What part of the target does the binder cover? It lies across a mostly helical face of the DUF2508 domain-containing protein from Paenibacillus sp. IHBB 10380, where greasy side chains sit among acidic ones. The sequence used here may be one domain of the full protein.

The target sequence is: MKKTWNSWFKKELEEERAEKRSLYTEVLRARARWEEAVMYFEEASGVEEIDYAIHMLEAAEIKYQMYLKQAKKIGLDRSQIYDVEESAV

What is the binder? It is a nanobody, a single antibody domain that reaches its target mainly through three loops, CDR1, CDR2 and CDR3. Its residues are numbered sequentially along the chain shown.

The starting binder sequence is: QVQLQESGGGLVQPGGSLRLSCAASGSISSFSSLGWYRQDPGKGRELVALIAKFGMTVYAGSVKGRFTISRDNAKNTVYLEMSSLKPEDTAVYYCNARLRSGDGDVTQFWGQGTQVTVSS

Structure prediction before any mutation:
Amino acid sequence: MKKTWNSWFKKELEEERAEKRSLYTEVLRARARWEEAVMYFEEASGVEEIDYAIHMLEAAEIKYQMYLKQAKKIGLDRSQIYDVEESAV
Amino acid sequence: QVQLQESGGGLVQPGGSLRLSCAASGSISSFSSLGWYRQDPGKGRELVALIAKFGMTVYAGSVKGRFTISRDNAKNTVYLEMSSLKPEDTAVYYCNARLRSGDGDVTQFWGQGTQVTVSS
Repeated sequence: MKKTWNSWFKKELEEERAEKRSLYTEVLRARARWEEAVMYFEEASGVEEIDYAIHMLEAAEIKYQMYLKQAKKIGLDRSQIYDVEESAV
Repeated sequence: QVQLQESGGGLVQPGGSLRLSCAASGSISSFSSLGWYRQDPGKGRELVALIAKFGMTVYAGSVKGRFTISRDNAKNTVYLEMSSLKPEDTAVYYCNARLRSGDGDVTQFWGQGTQVTVSS
């Protein structure tokens, strides 16, 4: 019985850490896509490439804000991100 | 229908500064992006600067480091701060707003333009 309770608690902590790590990865991925959109815009020329670049930037911004909002909701901050990232490496 | 009106253009010497304003007749917070374009005679319109809904900005390479776009949602106004102006910056400057619908179509709103002339 005592081992069952300790195992359950340990499992719950690992699941929480995995969820935070996954969200951290999505924030980093969304940031990278925003940086890609900025770089694509700086290289774009002509009407069609500029319109595509604007679309990329608008989409990247929305996605980044979405993941930041989720991160804030679960209390993920820079110190928790650092601990989770160090574990993953 | 949202109406956009630019102001702040004029004649300035090389190296000078100007601040353009774009006043909207309604809320600007719902637009997917707001921007400034410019057009030389005989050429197409060129994007100068754009600010997205949550504040991400991009600039044309020719103005990066010299121009700054900003927005004030409370005043329904978009700004373009221009510094270190060059004769090549001479153009009609247009304010633009982009509204993306639920089906993905983009509706654009344009101001009438304000002339900026950089000449000694």

Which target residues matter at the outset? W34, V38, F41, I54 and L57 offer greasy surface, while E42, D51, E58 and E61 bring negative charge. In the starting model, the binder's CDR2 lies over much of the greasy part and near E61, its CDR1 serines meet E58, and its CDR3 arginines R98 and R100 pair with the acids.

How far can any of this be trusted? The structures are computed, and each verdict below comes from predicted interface quality, not from a measured affinity. Whether any of these designs really binds is unknown. Each mutation is made on the best design so far and compared with it.

Can the G55→V mutant out-bind the starting design, which is the best design so far? Yes, it is predicted to, by a plain margin, so V55 is carried forward. Position 55 is in CDR2, where the glycine's backbone hydrogen-bonds to the target's E61. Valine keeps that bond. Nearby, the binder's A52 now touches L57, M56 reaches A60, and T57 gains a backbone hydrogen bond to W34, while S32 loses its hydrogen bond to E58 and K53 its backbone bond to E61. One inference is that a greasy side chain in place of none suits this part of the loop, and that the gains nearby outweigh the losses.

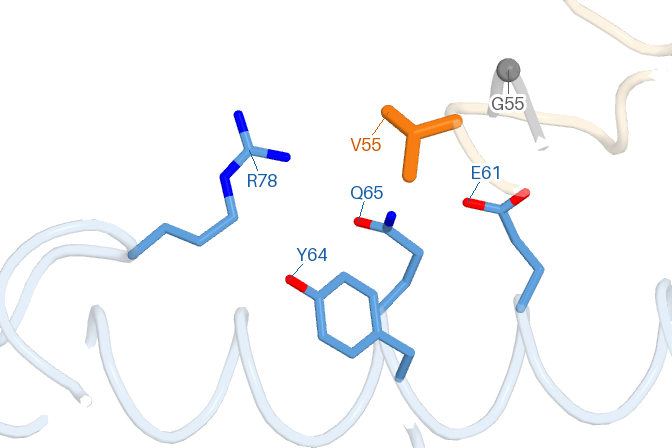
G55→V in close-up, with the old side chain gray, the new one orange and the target's E61, Y64, Q65 and R78 blue. Each close-up shows one of several predicted models, with close polar atoms joined by dashes; the text goes by what most predictions agree on, which may be fewer bonds.

Does F54→Q undermine what the best design so far already does well against the target? Yes, the prediction is that it undermines it badly, and F54 stays. This CDR2 phenylalanine lies against the target's E61 and Q65, and its backbone also hydrogen-bonds to E61. With glutamine there, the model no longer settles on a trustworthy placement, so no new contacts can be read. Glutamine is polar and lacks the aromatic ring, and the likely loss is the broad, greasy surface that phenylalanine supplies.

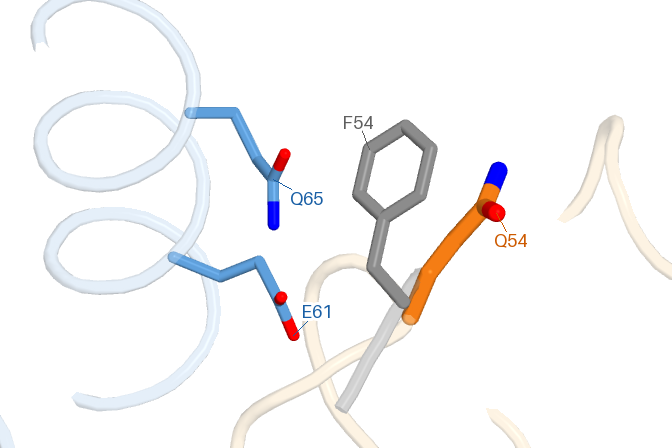
F54→Q, with the variant laid onto the earlier design's pose and the target's E61 and Q65 drawn.

Does A52→V leave binding unchanged? No, predicted binding drops sharply, and the alanine is kept. A52 is a small CDR2 residue resting against the target's L57 and E61. Valine is just as greasy but bulkier, and with it the modelled complex loses its well-defined arrangement. Since the character of the side chain barely changes, size is the likelier problem: there may be little spare room at this point.

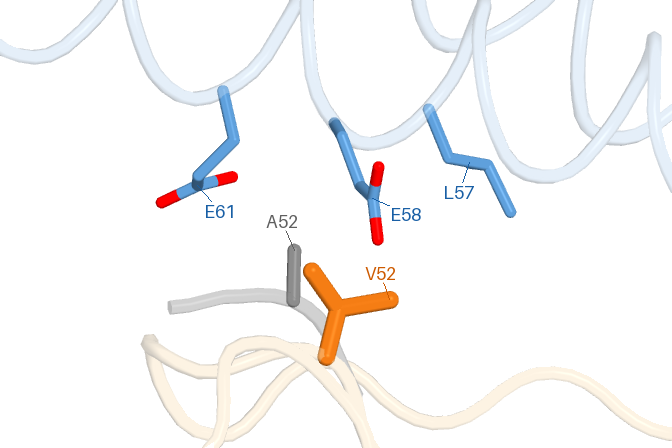
A52→V in close-up, with the target's L57, E58 and E61 drawn.

How does V58→F rate as a modification to the binder's binding? Neutral, most likely: the prediction is about level, so the mutation is not adopted and V58 remains. In CDR2, V58 touches the target's V38, F41 and L57. Phenylalanine holds on to V38 and F41 but gives up L57, which the binder's L50 picks up instead. The framework residue K64 also loses its salt bridge with E42. A larger greasy side chain is evidently tolerated in the model, with gains and losses that seem to cancel.

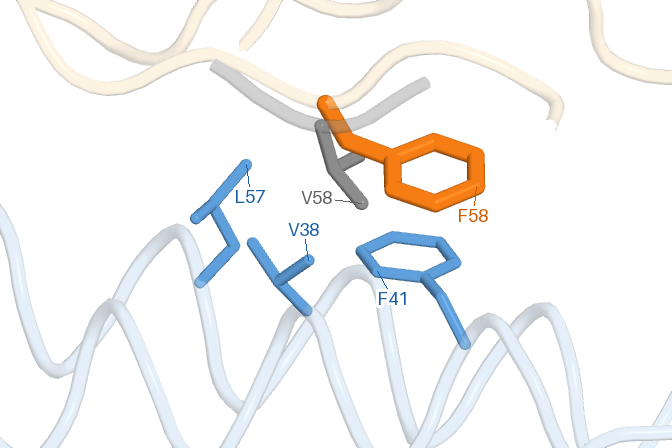
V58→F in close-up, with the target's V38, F41 and L57 drawn.

Where does the S33→G mutant land relative to the best design so far? Below it, by a plain margin in the predictions, so the serine stays. S33 belongs to CDR1, where it rests against the target's E58 and hydrogen-bonds to it. Glycine has no side chain with which to make that bond, and it leaves only a marginal contact with E58. The loss of a small polar group facing an acid is a reasonable explanation.

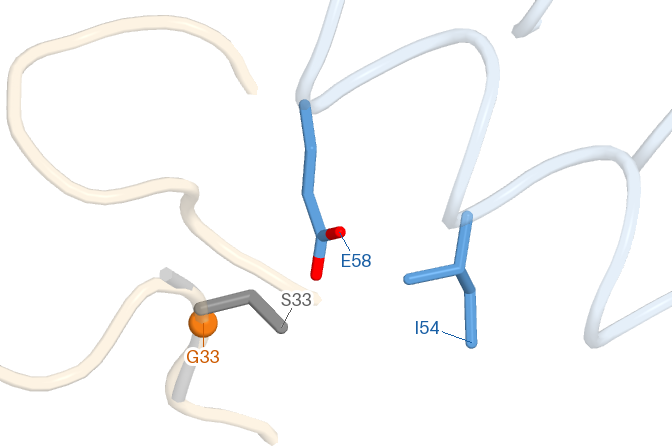
S33→G in close-up, with the target's I54 and E58 drawn.

Can the V106→A mutant out-bind the best design so far? Yes, it is expected to, by a plain margin, and A106 joins V55 in the design carried forward. Position 106 is in CDR3, yet neither the valine nor the alanine makes a lasting contact with the target. The one listed change is a loss: the binder's R98 no longer forms a salt bridge with E58, though it keeps the one with D51. The contacts therefore do not explain the gain. An indirect effect of the smaller side chain on the loop is possible, but nothing here shows it.

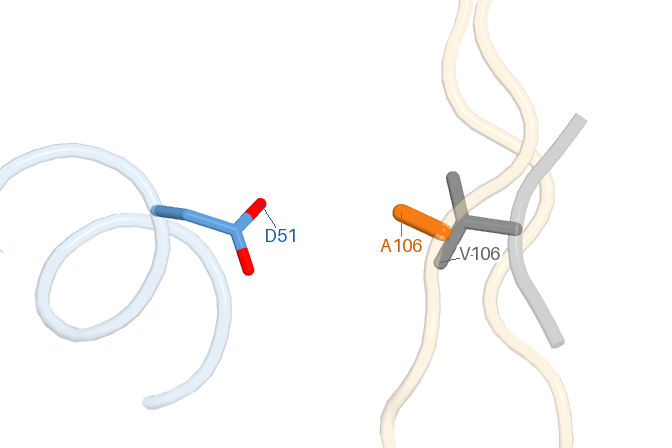
V106→A in close-up, with the target's D51 drawn.

Does F54→Q, now tried alongside A106, undermine what the best design so far does well? Yes, and again severely, according to the prediction; phenylalanine keeps its place. The setting is the same as before: F54 covers E61 and Q65 on the target, and its backbone bonds to E61. Once more, glutamine leaves the model without a dependable binding pose. The change in CDR3 does not rescue it, which supports the inference that this spot calls for a greasy, aromatic side chain, not merely one of reasonable length.

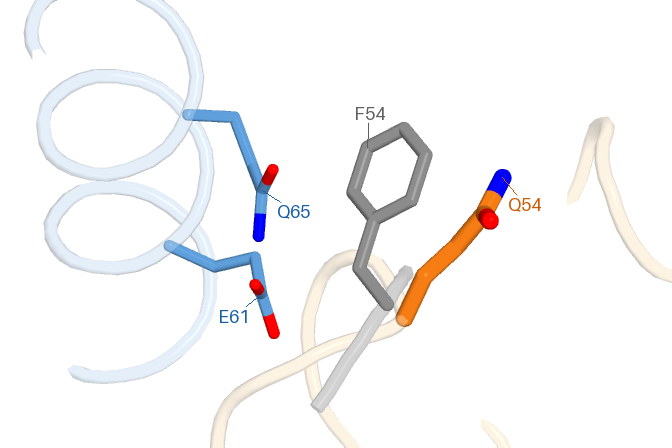
F54→Q on the updated design, with the variant laid onto the earlier design's pose and the target's E61 and Q65 drawn.

Does S33→L leave binding unchanged? No, predicted binding falls steeply, and S33 is retained. The CDR1 serine is still hydrogen-bonded to the target's E58 and resting against it. Leucine cannot form that hydrogen bond, and it puts a bulky greasy group beside a charged one. The predicted complex loses its definition altogether, a heavier penalty than glycine brings at this position. Lost polarity and added bulk may both contribute.

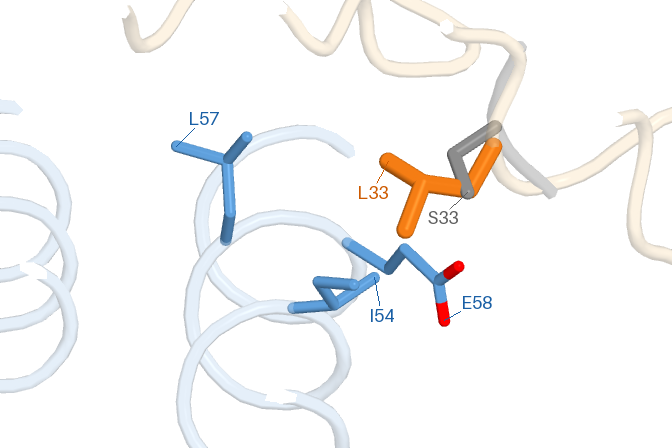
S33→L, with the variant laid onto the earlier design's pose and the target's I54, L57 and E58 drawn.

How does R100→M rate as a modification to the binder's binding? Harmful, most likely: the mutant is predicted to be plainly worse, so the arginine stays. In CDR3, R100 forms salt bridges with the target's D51 and E58 and lies against H55. Methionine keeps the contact with H55 but, being uncharged, cannot form either salt bridge. The binder's R98 regains a salt bridge with E58, which appears to be only partial compensation.

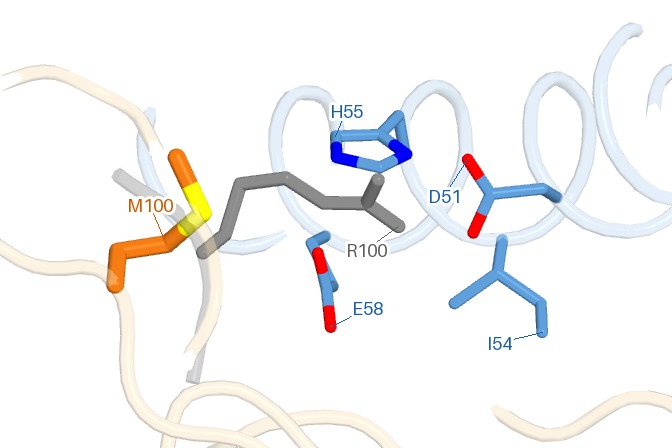
R100→M in close-up, with the target's D51, I54, H55 and E58 drawn.

Where does the S32→L mutant land relative to the best design so far? Far below it, the model predicts, and S32 is kept. This serine is the neighbor of S33 in CDR1 and also rests against the target's E58, though in the current design it makes no hydrogen bond there. With leucine, no reliable pose emerges. A larger, greasy side chain next to a negative charge is a poor chemical match, which probably accounts for some of the damage.

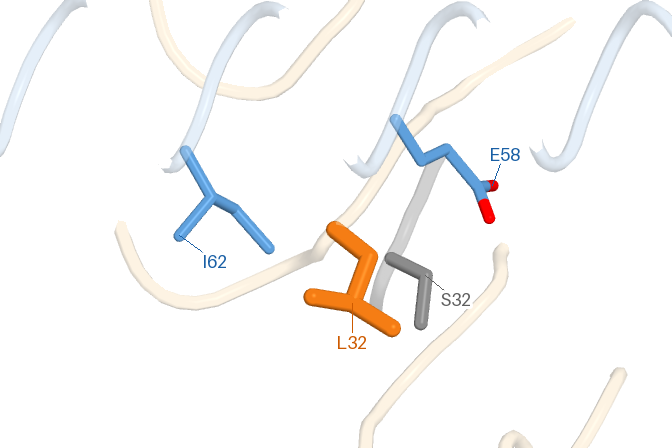
S32→L in close-up, with the target's E58 and I62 drawn.

Can the R100→K mutant out-bind the best design so far? No, it is predicted to fall far short, and arginine remains at position 100. Lysine is also positively charged, and it keeps the salt bridge with the target's E58. It loses the one with D51 and exchanges its packing against H55 for a hydrogen bond. Elsewhere, the binder's S32 gains a hydrogen bond to E58 and R98 a salt bridge with it. On paper that is a respectable set of contacts, and it does not explain so large a drop, nor why lysine fares worse than uncharged methionine. Positive charge alone is evidently not enough here.

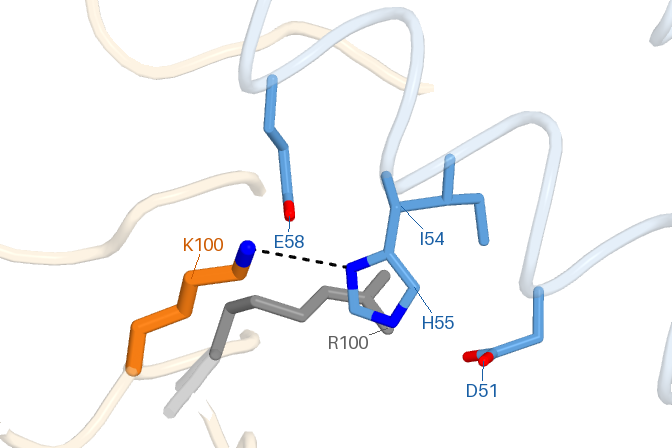
R100→K in close-up, with the target's D51, I54, H55 and E58 drawn.

Does V58→I undermine what the best design so far already does well? No, it is predicted to build on it, by a plain margin, and I58 is carried forward with V55 and A106. The CDR2 valine touches V38, F41 and L57 on the target, and isoleucine touches the same three. It is slightly larger and just as greasy, so it may simply fill this pocket of greasy neighbors better. Phenylalanine, larger still, loses L57 and brings no gain, which fits the idea that a moderate increase in size is what helps.

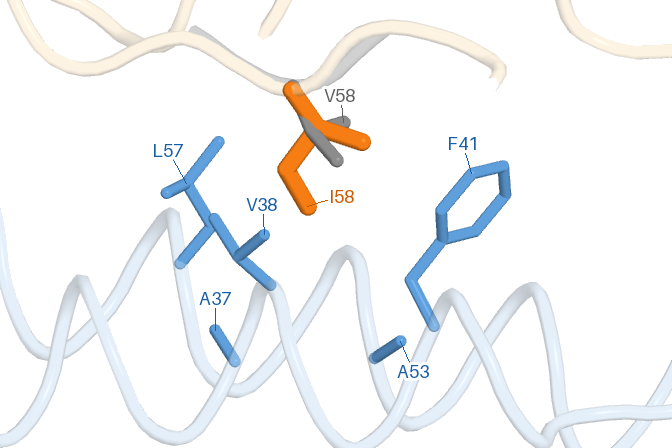
V58→I in close-up, with the target's A37, V38, F41, A53 and L57 drawn.

Does S33→H leave binding unchanged? No, predicted binding goes down, and by a large amount, so the serine survives another challenge. It still hydrogen-bonds to the target's E58 and rests against it. Histidine is polar and could in principle hydrogen-bond too, yet the model finds no convincing pose for it. Its ring is much larger than serine's side chain, so bulk is the likelier fault, as it may be in part for leucine.

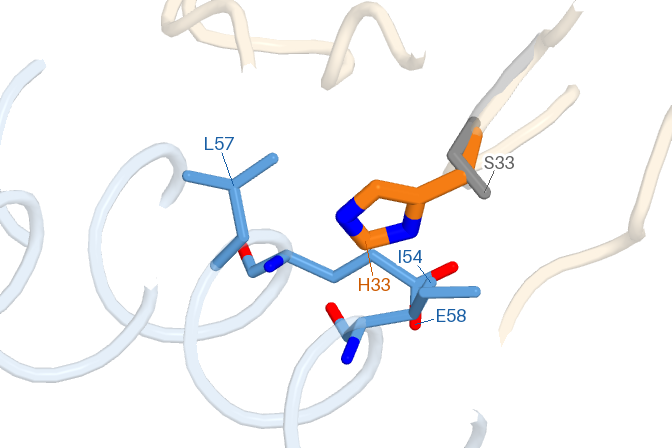
S33→H, with the variant laid onto the earlier design's pose and the target's I54, L57 and E58 drawn.

How does M56→I rate as a modification to the binder's binding? Harmful, most likely, and severely so in the prediction; M56 stays. This CDR2 methionine touches W34, L57, A60, E61 and Y64 on the target, and its backbone hydrogen-bonds to E61. Isoleucine keeps the backbone bond but touches only W34 and E61. The binder's A52 also loses L57, T57 its backbone bond to W34, and I58 its contact with V38, while K53 gains a backbone bond to E61. Both side chains are greasy, so the longer, more flexible reach of methionine is probably what matters.

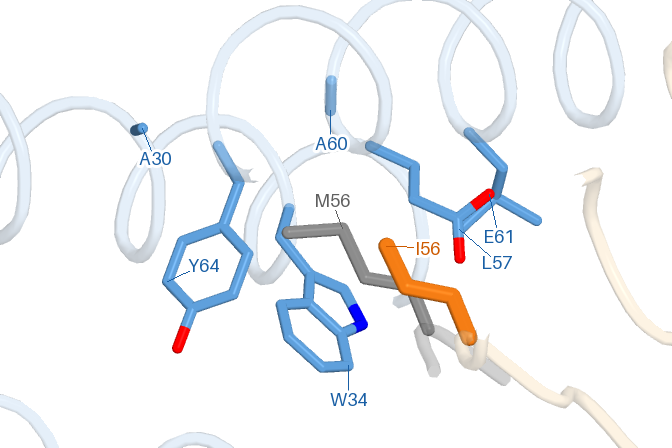
M56→I in close-up, with the target's A30, W34, L57, A60, E61 and Y64 drawn.

Where does the T57→D mutant land relative to the best design so far? Far below it, by prediction, and the threonine is kept. T57 is in CDR2, and its backbone hydrogen-bonds to the target's W34. In the mutant, D57 has no lasting contact with the target, and the whole binder is placed differently. Aspartate adds a negative charge close to a surface already rich in acids, so repulsion is a plausible cause.

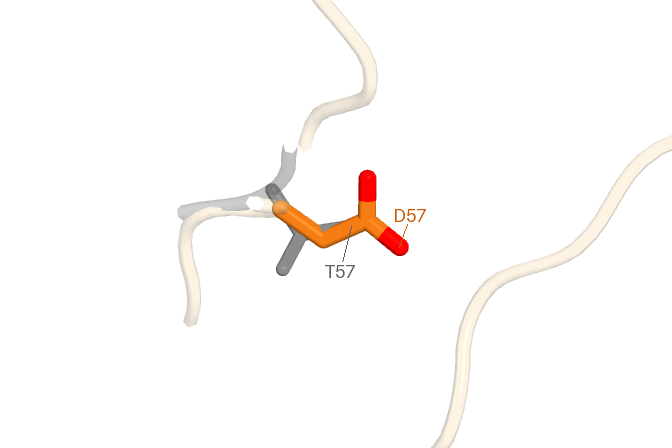
T57→D, with the old binder laid onto the new pose and no target residue close enough to be drawn.

Can the R98→K mutant out-bind the best design so far? No, the prediction puts it far behind, and R98 stays. This CDR3 arginine forms a salt bridge with the target's D51 and rests against I54. Lysine carries the same charge, but the model cannot place the complex with any assurance. As at position 100, charge by itself does not suffice; arginine's larger, flatter charged group may suit a site that is acidic and greasy at once.

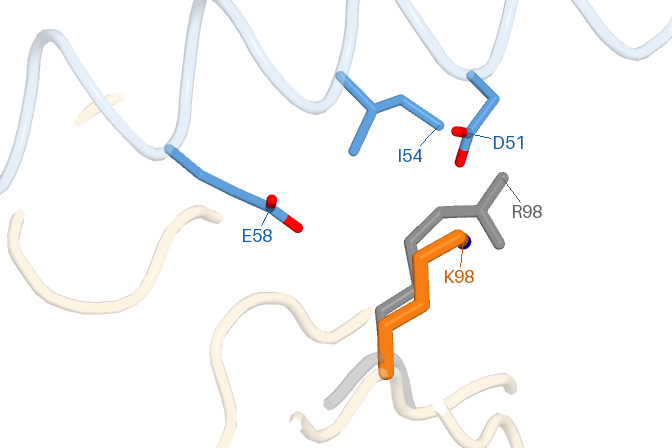
R98→K, with the variant laid onto the earlier design's pose and the target's D51, I54 and E58 drawn.

Does Y59→H undermine what the best design so far already does well? No, it is predicted to keep pace, and with no gain to show, the mutation is not adopted. Y59 lies at the end of CDR2 and only grazes the target's F41. Histidine does the same. With so little contact before or after, a small effect is unsurprising.

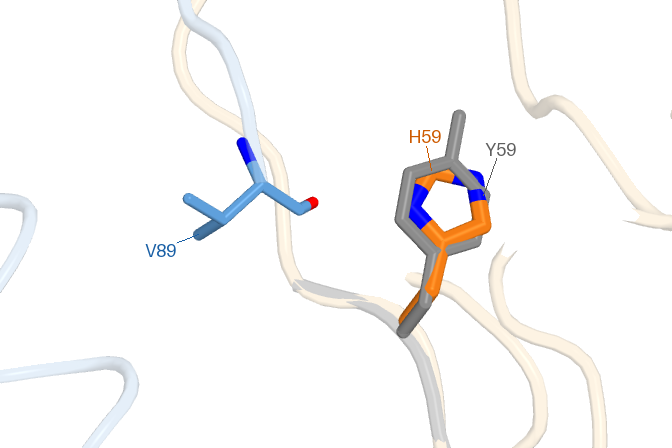
Y59→H in close-up, with the target's V89 drawn.

Which design is the best overall? It is the one that carries G55→V, V106→A and V58→I, and it is predicted to be far better than the starting binder. Its modelled interface is confident, and V55 now also touches the target's E85.

The final binder sequence is: QVQLQESGGGLVQPGGSLRLSCAASGSISSFSSLGWYRQDPGKGRELVALIAKFVMTIYAGSVKGRFTISRDNAKNTVYLEMSSLKPEDTAVYYCNARLRSGDGDATQFWGQGTQVTVSS

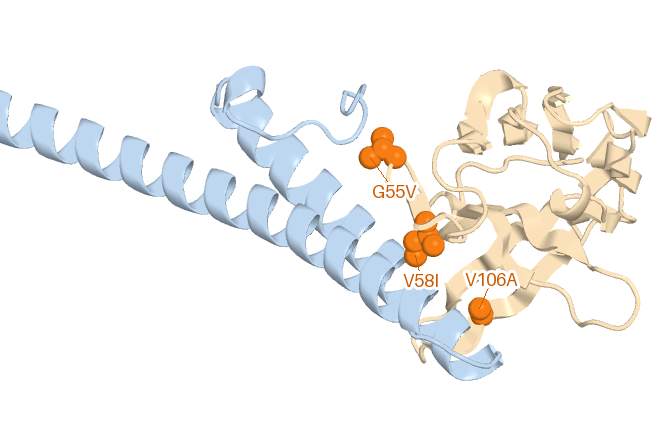
The whole final complex, with the target pale blue, the binder pale orange and the side chains that differ from the start shown as orange spheres.

What, then, does this target want from a binder? Above all, the predictions favor a closely fitted CDR2 with greasy side chains of the right size. At position 54 they favor phenylalanine over glutamine in two backgrounds, and at 56 a long methionine over a branched isoleucine. Position 58, facing V38, F41 and L57, does best with isoleucine, while valine and phenylalanine come out about equal to each other. Valine is preferred to glycine at 55, but alanine to valine at 52, so extra bulk helps at one position and hurts at another close by. Threonine is favored at 57, where aspartate, the only alternative tried, is predicted to do great harm.

What should meet the acids? In CDR3, the predictions favor arginine at both 98 and 100, near D51 and E58. Lysine is a poor substitute at either position, even though it keeps the charge. In CDR1, they favor serine at 32 and 33, beside E58. Leucine is strongly disfavored at both, and at 33 histidine is too, while glycine costs less but still gives up the hydrogen bond.

What remains uncertain? Alanine is favored over valine at 106 without touching the target, so the reason is open. Position 59 seems tolerant, at least of histidine. L47 and L50, which rest on greasy target residues, and K64, which pairs with E42, are never changed here, so their importance is untested. The safest course the predictions suggest is to keep the arginines and small serines facing the acids, avoid adding negative charge at 57, and adjust the size of the greasy CDR2 side chains one position at a time.